Client: My target is a bacterial carboxymuconolactone decarboxylase-like domain-containing protein. The site mixes lysines and arginines with glutamates and hydrophobic side chains. How should an antibody Fv handle that chemistry?

The target is: MKKKLPSRYEKFRKDFPAVMDAYEKLGKNCIGAGPLSKKECALVKLGIAVGAGHEGAVHAHTRRALEAGIKPSEIKHAVLMATTTIGFPRMMAALSWADDVLCKCECGCDSKK

The starting Fv is: VH: QVQLQQSRAELARPGASVKMSCKASGYSLDNARIQWVKQRPGQALEWIGYIDAWDDETKNNQKFKDKATLTADKSSSTAYMQLSSLTSDDSAVYYCARRKELDIYWGQGTTLTVSS VL: DIVLTQSPAILSVTPGDSVSLSCRASQSIGEDLHWYQQRSHESPRLLITYASIRASGIPSRFSGNGSGTDFTLNINSVETEDFGMYFCQQDHNDIATFGGGTKLEIK

Predicted starting complex, target first:
């Protein structure tokens, strides 16, 4: 399993708590603005991170999804949906980033060789 | 490191209510589901329900629907469970737990004793 | 509600033995099954999540497999610290239930 440390994001939160509080409040208002469920919104945000090709964003949204009760199979499905929109190679890259969090399944969580 | 610190042991009489707390420590608590679990001495674990600290959504085991009320105070990072109309069957250890990525962290438990 | 049935109820073994604990669900739960160890007077400790993923700090002698309705926890070469209670838990559709437990005891 690849080790990814979210320390830069956590450092930003510690250094600028008022900014992060405002950002998180905006995020909550976006989630509450329409009829999608919280889980549906989380999967949409993960899909946006996948489409943008941002490794750290895919890590972060995968972690948030797990904590909100979204299952690993649902996360993988959301990443796979990108295949016909951004292409197979970029989808595979995003899948590897999600797997950094999900304990890459090829090894049955017996990671790293 | 995420830690869940639960309130002290409670002694109560039948018919009373008690309110227990579960305080989370750490920086990433804004998207947490806090689970509550009952265990009587020598018995299996029973799921009571959860509260989502993000939006106060709750789900309960039907068995505990009228027994347990789950709330949260986001400003203090504390989840609460109130047990009402206590009987001797409510004597147990009560745990809170939460998921952080692929791990689940448990509080130390709060022992409730209901006696005449 | 989804019922989880654990077997055997008690498993007596000698350190060094390899064992398998069973958990069966009354309906399909995909891979939404988690295994816990509980020693006397302690909080439960997560061993395996989502059927097969080891939690942080769990020794490699613990492994899990299964999907749908039949799940197994494997302990290769039981050590003295492994004796105690083992519970399975599912949270399919955000409604959780626990199995009745398997006691792993020294023979």
């Amino acid at each position: 399993m690849k080790k990814k440390l979210p320390s830069r994001y956590e450092k930003f939160r510690k250094d600028f708590p008022a900014v992060m509080d405002a950002y998180e409040k905006l995020g909550k208002n976006c989630i509450g603005a329409g009829p999608l469920s919280k889980k549906e919104c989380a999967l949409v945000k993960l899909g946006i991170a996948v489409g943008a090709g941002h490794e750290g964003a895919v890590h972060a949204h995968t972690r948030r999804a797990l904590e909100a009760g979204i299952k690993p199979s649902e996360i993988k499905h959301a990443v796979l949906m990108a295949t016909t929109t951004i292409g197979f190679p970029r989808m595979m890259a995003a899948l590897s980033w999600a797997d950094d969090v999900l304990c890459k399944c090829e090894c049955g969580c017996d990671s790293k060789k | 490191q995420v830690q869940l610190q639960q309130s002290r042991a409670e002694l109560a009489r039948p018919g009373a209510s008690v309110k227990m707390s579960c305080k989370a420590s750490g920086y990433s608590l804004d998207n947490a589901r806090i689970q509550w679990v009952k265990q009587r001495p020598g018995q299996a674990l029973e799921w009571i329900g959860y509260i989502d600290a993000w939006d106060d959504e709750t789900k309960n085991n039907q068995k505990f629907k009228d027994k347990a009320t789950l709330t949260a105070d986001k400003s203090s990072s504390t989840a609460y469970m109130q047990l009402s109309s206590l009987t001797s069957d409510d004597s147990a250890v009560y745990y809170c737990a939460r998921r952080k990525e692929l791990d689940i962290y448990w509080g130390q438990g709060t022992t409730l004793t209901v006696s005449s | 509600d989804i019922v989880l049935t654990q077997s055997p109820a008690i498993l007596s073994v000698t350190p060094g033995d390899s064992v398998s604990l069973s958990c069966r669900a009354s309906q399909s739960i995909g891979e939404d099954l988690h295994w816990y160890q509980q020693r006397s007077h302690e909080s439960p400790r997560l061993l395996i999540t989502y059927a097969s993923i080891r939690a942080s700090g769990i020794p490699s002698r613990f492994s899990g497999n299964g999907s749908g309705t039949d799940f197994t926890l494997n302990i290769n070469s039981v050590e003295t610290e492994d004796f105690g209670m083992y519970f399975c838990q599912q949270d399919h559709n955000d409604i959780a239930t626990f199995g009745g437990g398997t006691k792993l005891e020294i023979k």

Consultant: All structures and binding outcomes here are computed, not measured. Numbering is sequential along each chain. At the start, heavy-chain D52 pairs with target K38, and light-chain D91 and D94 with target K71 and K39. Heavy-chain R98, K100 and E101 form salt bridges with target E67 or R63.

Client: In the first trial, how is binding affected by heavy-chain D30N and L102M?

Consultant: Positively, in the prediction, so both carry forward. Heavy-chain M102 keeps the leucine's contacts with target L66 and L102 and adds P72, plausibly because its flexible chain reaches further across that hydrophobic patch. Heavy-chain N30 only grazes target R13 and E24. Neither substitution can take sole credit.

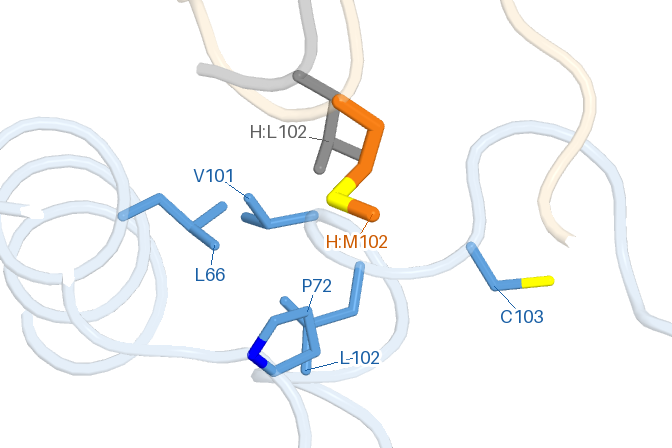
Heavy-chain L102M near target L66, P72 and L102, with the old side chain gray, the new one orange and target residues blue. Throughout, dashed lines are the polar contacts of just the one model drawn; a bond that most other predictions lack is treated as absent in the text.

Client: I need to at least match the best design so far. Do heavy-chain N30D, E101Y and M102L clear that bar?

Consultant: No, they are predicted to fall far short. No reliable bound arrangement emerges, so there are no new contacts to read. The trial undoes both earlier substitutions and removes the charge that paired heavy-chain E101 with target R63 and K104, either of which might hurt.

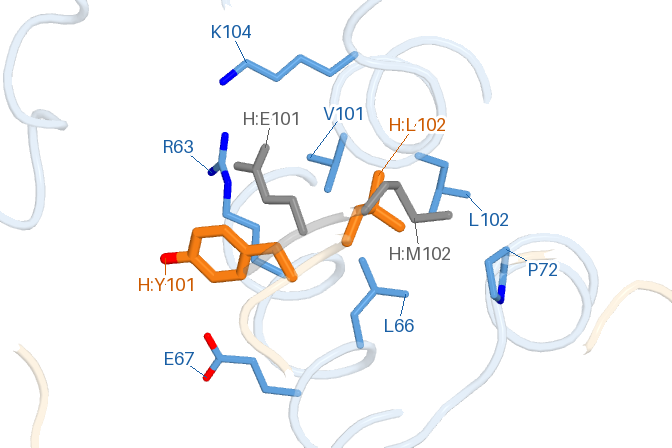
Heavy-chain E101Y and M102L near target R63, L66, P72 and K104.

Client: What would you anticipate from heavy-chain N31Y and K100Y with light-chain G30E?

Consultant: A predicted improvement, and all three are kept. Heavy-chain Y31 and Y100 replace glancing contacts by lying against target R64 and R63, and Y100 also hydrogen-bonds to R63. Aromatic rings often suit arginine's flat end. Light-chain E30 adds a salt bridge to target K71, which neighboring light-chain E31 now engages too.

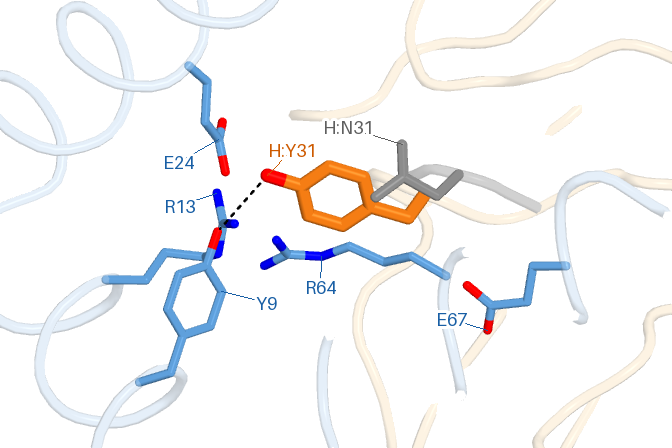
Heavy-chain N31Y near target R64 and E67.

Client: What do heavy-chain D55S and D103E do to binding?

Consultant: They weaken predicted binding sharply and are dropped. The complex cannot be modelled with confidence. Serine cannot replace the salt bridge from heavy-chain D55 to target K38, a plausible cause, though heavy-chain D103 could matter indirectly despite having no stable target contact.

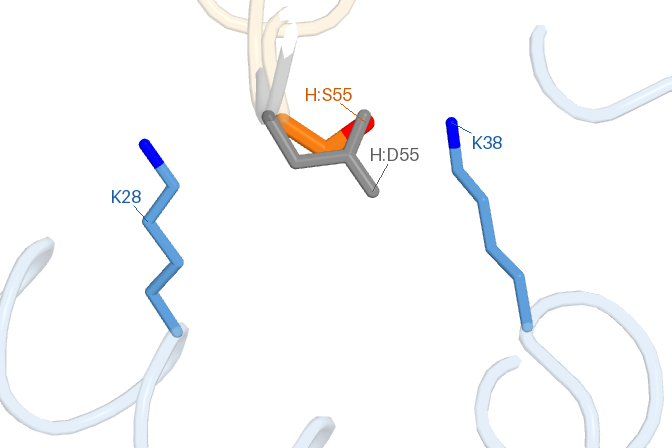
Heavy-chain D55S near target K28 and K38.

Client: Does a variant with heavy-chain N30S, D55E and D103N hold up against the best design so far?

Consultant: No, it falls short in the prediction. Heavy-chain E55 touches target K38 without a salt bridge, and heavy-chain D52 loses its own bridge there, suggesting that geometry matters as well as charge. Heavy-chain position 30 trades a hydrogen bond to target E24 for one to R13, while 103 stays out of contact.

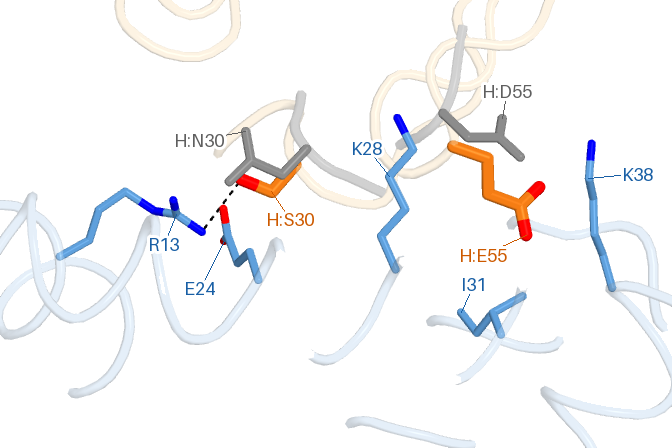
Heavy-chain D55E and N30S near target R13, E24 and K38.

Client: What would you expect from heavy-chain E101Y with light-chain E31G?

Consultant: A decline in predicted binding, so neither stays. Heavy-chain Y101 rests against target R63, V101 and K104 but forms no salt bridges. Light-chain G31 gives up contact with target K71 and S73, and light-chain E30 loses its bridge to K71. Packing apparently cannot repay those polar losses.

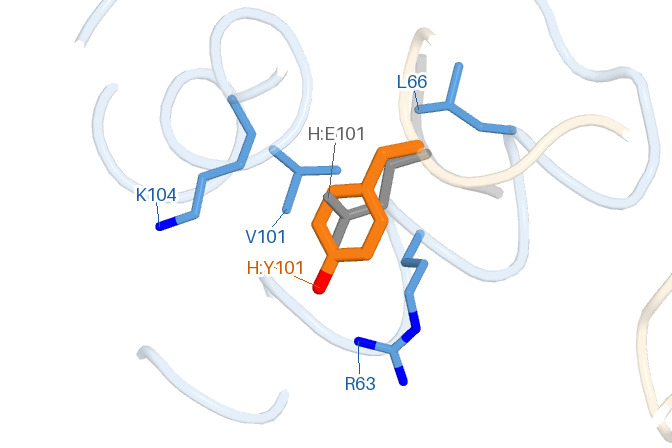
Heavy-chain E101Y near target R63, V101 and K104.

Client: How is binding affected by heavy-chain Y100F and light-chain D32Y?

Consultant: It isn't, really, as modelled, and the best design so far stands. Heavy-chain F100 still lies against target R63 without the hydrogen bond, hinting that the ring matters more than the hydroxyl. Light-chain Y32 exchanges a salt bridge with target K71 for a hydrogen bond to the backbone of target G69.

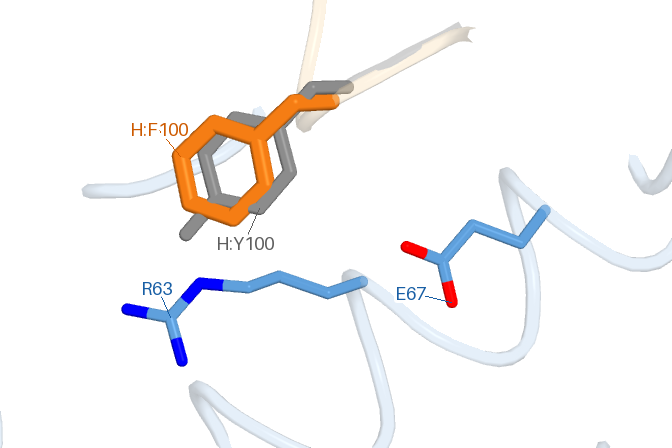
Heavy-chain Y100F near target R63 and E67.

Client: Do heavy-chain W54M and light-chain I53Y meet my bar?

Consultant: Yes, they are predicted to surpass it, and both carry forward. Heavy-chain M54 sits against target I31 and K38, where tryptophan met K28 and I31. Light-chain isoleucine merely brushed target P72, whereas Y53 packs against it and hydrogen-bonds to K76. Tyrosine offers both a face for proline and a polar tip, though either substitution could drive the gain.

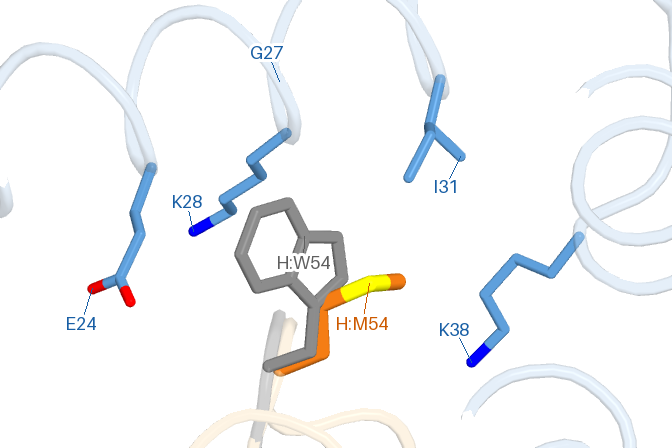
Heavy-chain W54M near target K28, I31 and K38.

Client: What would you anticipate from heavy-chain Y31T with light-chain Y53L?

Consultant: A predicted decline, so both tyrosines stay. Heavy-chain T31 keeps contact with target R64 and adds hydrogen bonds there and to E67. Light-chain L53, however, hardly reaches target P72 and loses K76, which makes it the likelier culprit.

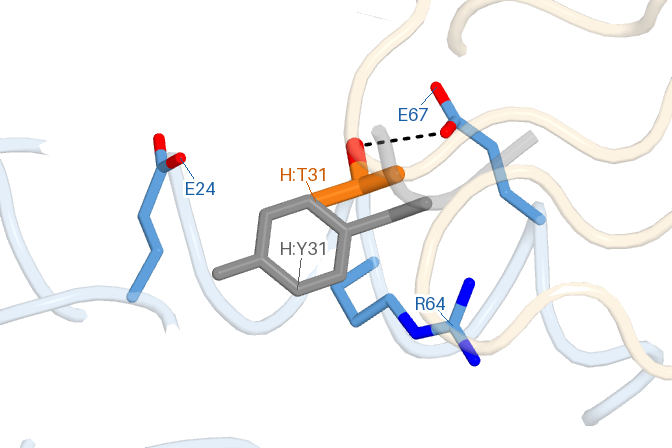
Heavy-chain Y31T near target R64 and E67.

Client: How does binding respond to heavy-chain Y27R and Y31K with light-chain E30R?

Consultant: Negatively, in the prediction, and none is kept. Heavy-chain R27 loses target P6, and heavy-chain K31 puts a positive charge against target R64. Light-chain R30 pairs with target E74 instead of K71, while light-chain E31 and D32 also lose interactions with K71. Although light-chain D91 picks up that lysine, the added positive charge seems a poor fit.

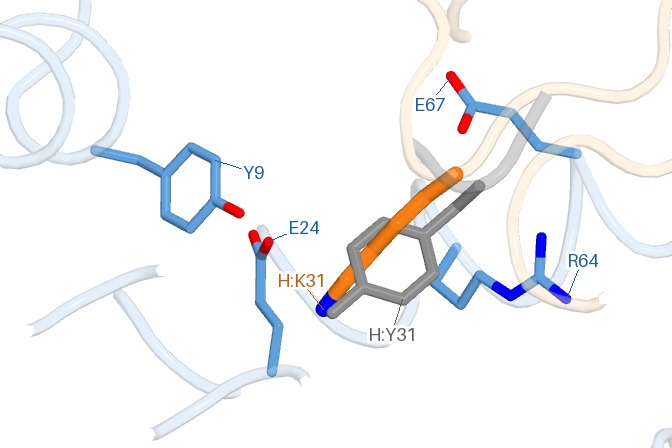
Heavy-chain Y31K near target R64 and E67.

Client: Can heavy-chain R99I with light-chain D32G and Y53D match the best design so far?

Consultant: No, the prediction is far worse, and they are set aside. No trustworthy complex emerges, so blame cannot be assigned. The replaced side chains had touched target L66, K71, P72 and K76, and losing so much at once may be the problem.

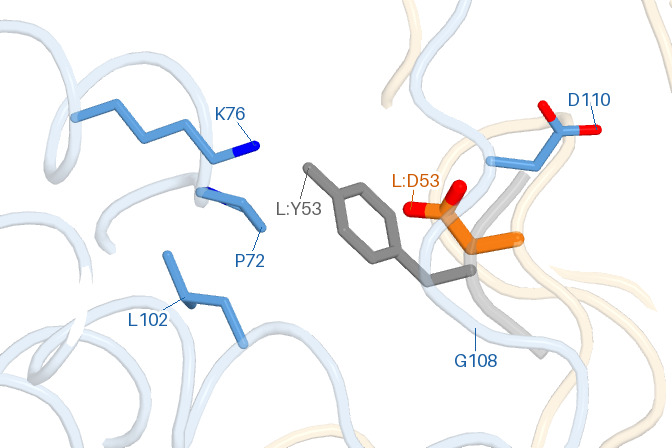
Light-chain Y53D near target P72 and K76.

Client: What would you expect from light-chain D32T and R54S?

Consultant: Essentially no predicted change, and neither is adopted. Light-chain T32 touches target K71 without a salt bridge, and light-chain S54 loses target C107. As with D32Y, that bridge looks dispensable, perhaps because other acids lie nearby.

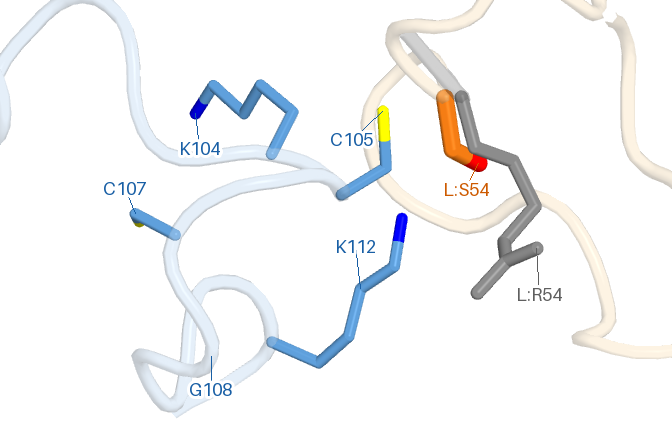
Light-chain R54S near target C105 and C107.

Client: How is binding affected by light-chain Y50F and S56N?

Consultant: Hardly at all in the model, so the design stays as it is. Light-chain F50 keeps target K71 and P72 and adds L66, suggesting that the hydroxyl is optional. Light-chain N56 loses only a faint contact with target C105.

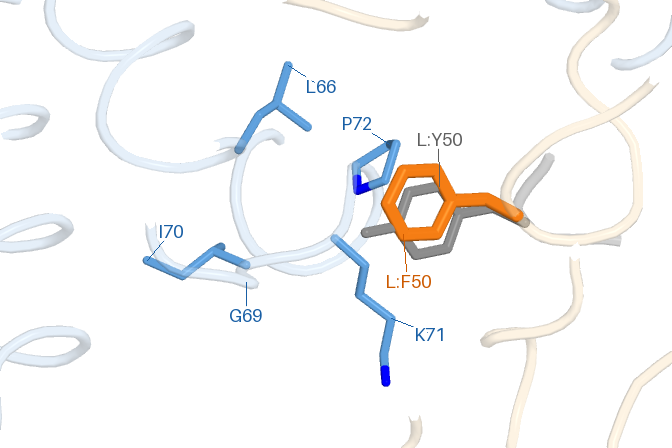
Light-chain Y50F near target L66, K71 and P72.

Client: Do heavy-chain Y31L and light-chain Y50V clear the bar?

Consultant: No, they are predicted to fall far below it. Heavy-chain L31 loses target R64, and light-chain V50 retains target P72 but not K71. These smaller aliphatic side chains probably cannot cover what the rings did, though the loss cannot be divided between them.

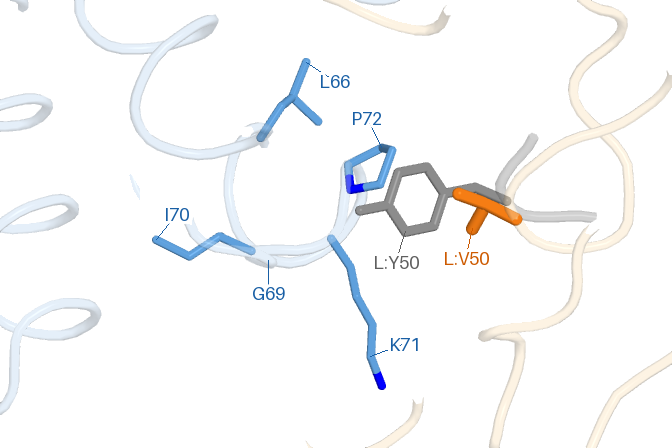
Light-chain Y50V near target K71 and P72.

Client: What would you anticipate from heavy-chain N30M and D55W with light-chain S56M?

Consultant: A decline in predicted binding, so none carries forward. Heavy-chain W55 spreads over target K28, I31 and K38, but the salt bridges from heavy-chain 52 and 55 to K38 vanish. Heavy-chain M30 touches target E24 without the hydrogen bond, and light-chain M56 still only skims target C105. Again, bulk seems a poor exchange for polar pairing.

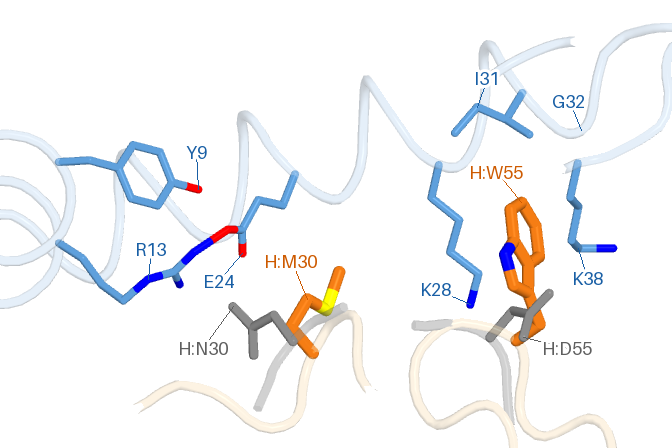
Heavy-chain D55W and N30M near target E24, K28, I31 and K38.

Client: What do heavy-chain Y27G and light-chain R54W do to binding?

Consultant: Very little, as predicted, and neither is kept. Heavy-chain G27 loses target P6, while light-chain W54 leaves target C107 and brushes G108, S111 and K112. Both positions appear peripheral.

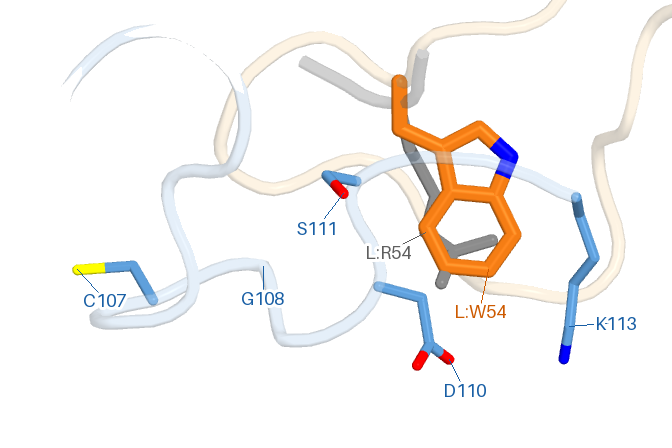
Light-chain R54W near target C107, G108 and S111.

Client: Which design is best overall?

Consultant: The one carrying heavy-chain D30N, N31Y, W54M, K100Y and L102M with light-chain G30E and I53Y. Its interface is modelled confidently, and it is predicted to bind far better than the start.

Its sequence is: VH: QVQLQQSRAELARPGASVKMSCKASGYSLNYARIQWVKQRPGQALEWIGYIDAMDDETKNNQKFKDKATLTADKSSSTAYMQLSSLTSDDSAVYYCARRYEMDIYWGQGTTLTVSS VL: DIVLTQSPAILSVTPGDSVSLSCRASQSIEEDLHWYQQRSHESPRLLITYASYRASGIPSRFSGNGSGTDFTLNINSVETEDFGMYFCQQDHNDIATFGGGTKLEIK

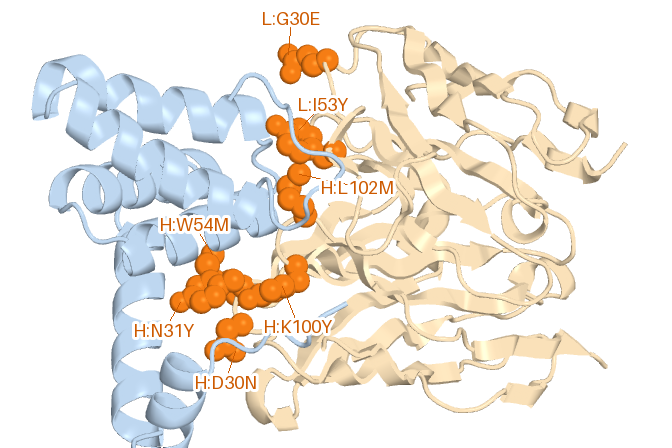
The final complex, with the target pale blue, the binder pale orange and side chains that differ from the start as orange spheres.

Client: So what does this target want from a binder?

Consultant: The predictions favor well-placed acids facing its basic residues: heavy-chain D52, D55 and E57 at target K38, heavy-chain E101 at target R63 and K104, and light-chain E30 near target K71, supported by light-chain E31. Heavy-chain R98 supplies the opposite charge for target E67.

They also favor aromatic rings at heavy-chain 31 and 100 against target R64 and R63, and at light-chain 50 and 53 around target P72. Methionines at heavy-chain 54 and 102 fit the hydrophobic spots at target I31 and L66. Heavy-chain 27 and light-chain 32, 54 and 56 look more forgiving.

Since substitutions always came in groups, the warnings are inferences: avoid replacing heavy-chain D55 or E101, shrinking those rings, or adding positive charge beside target R64 and K71.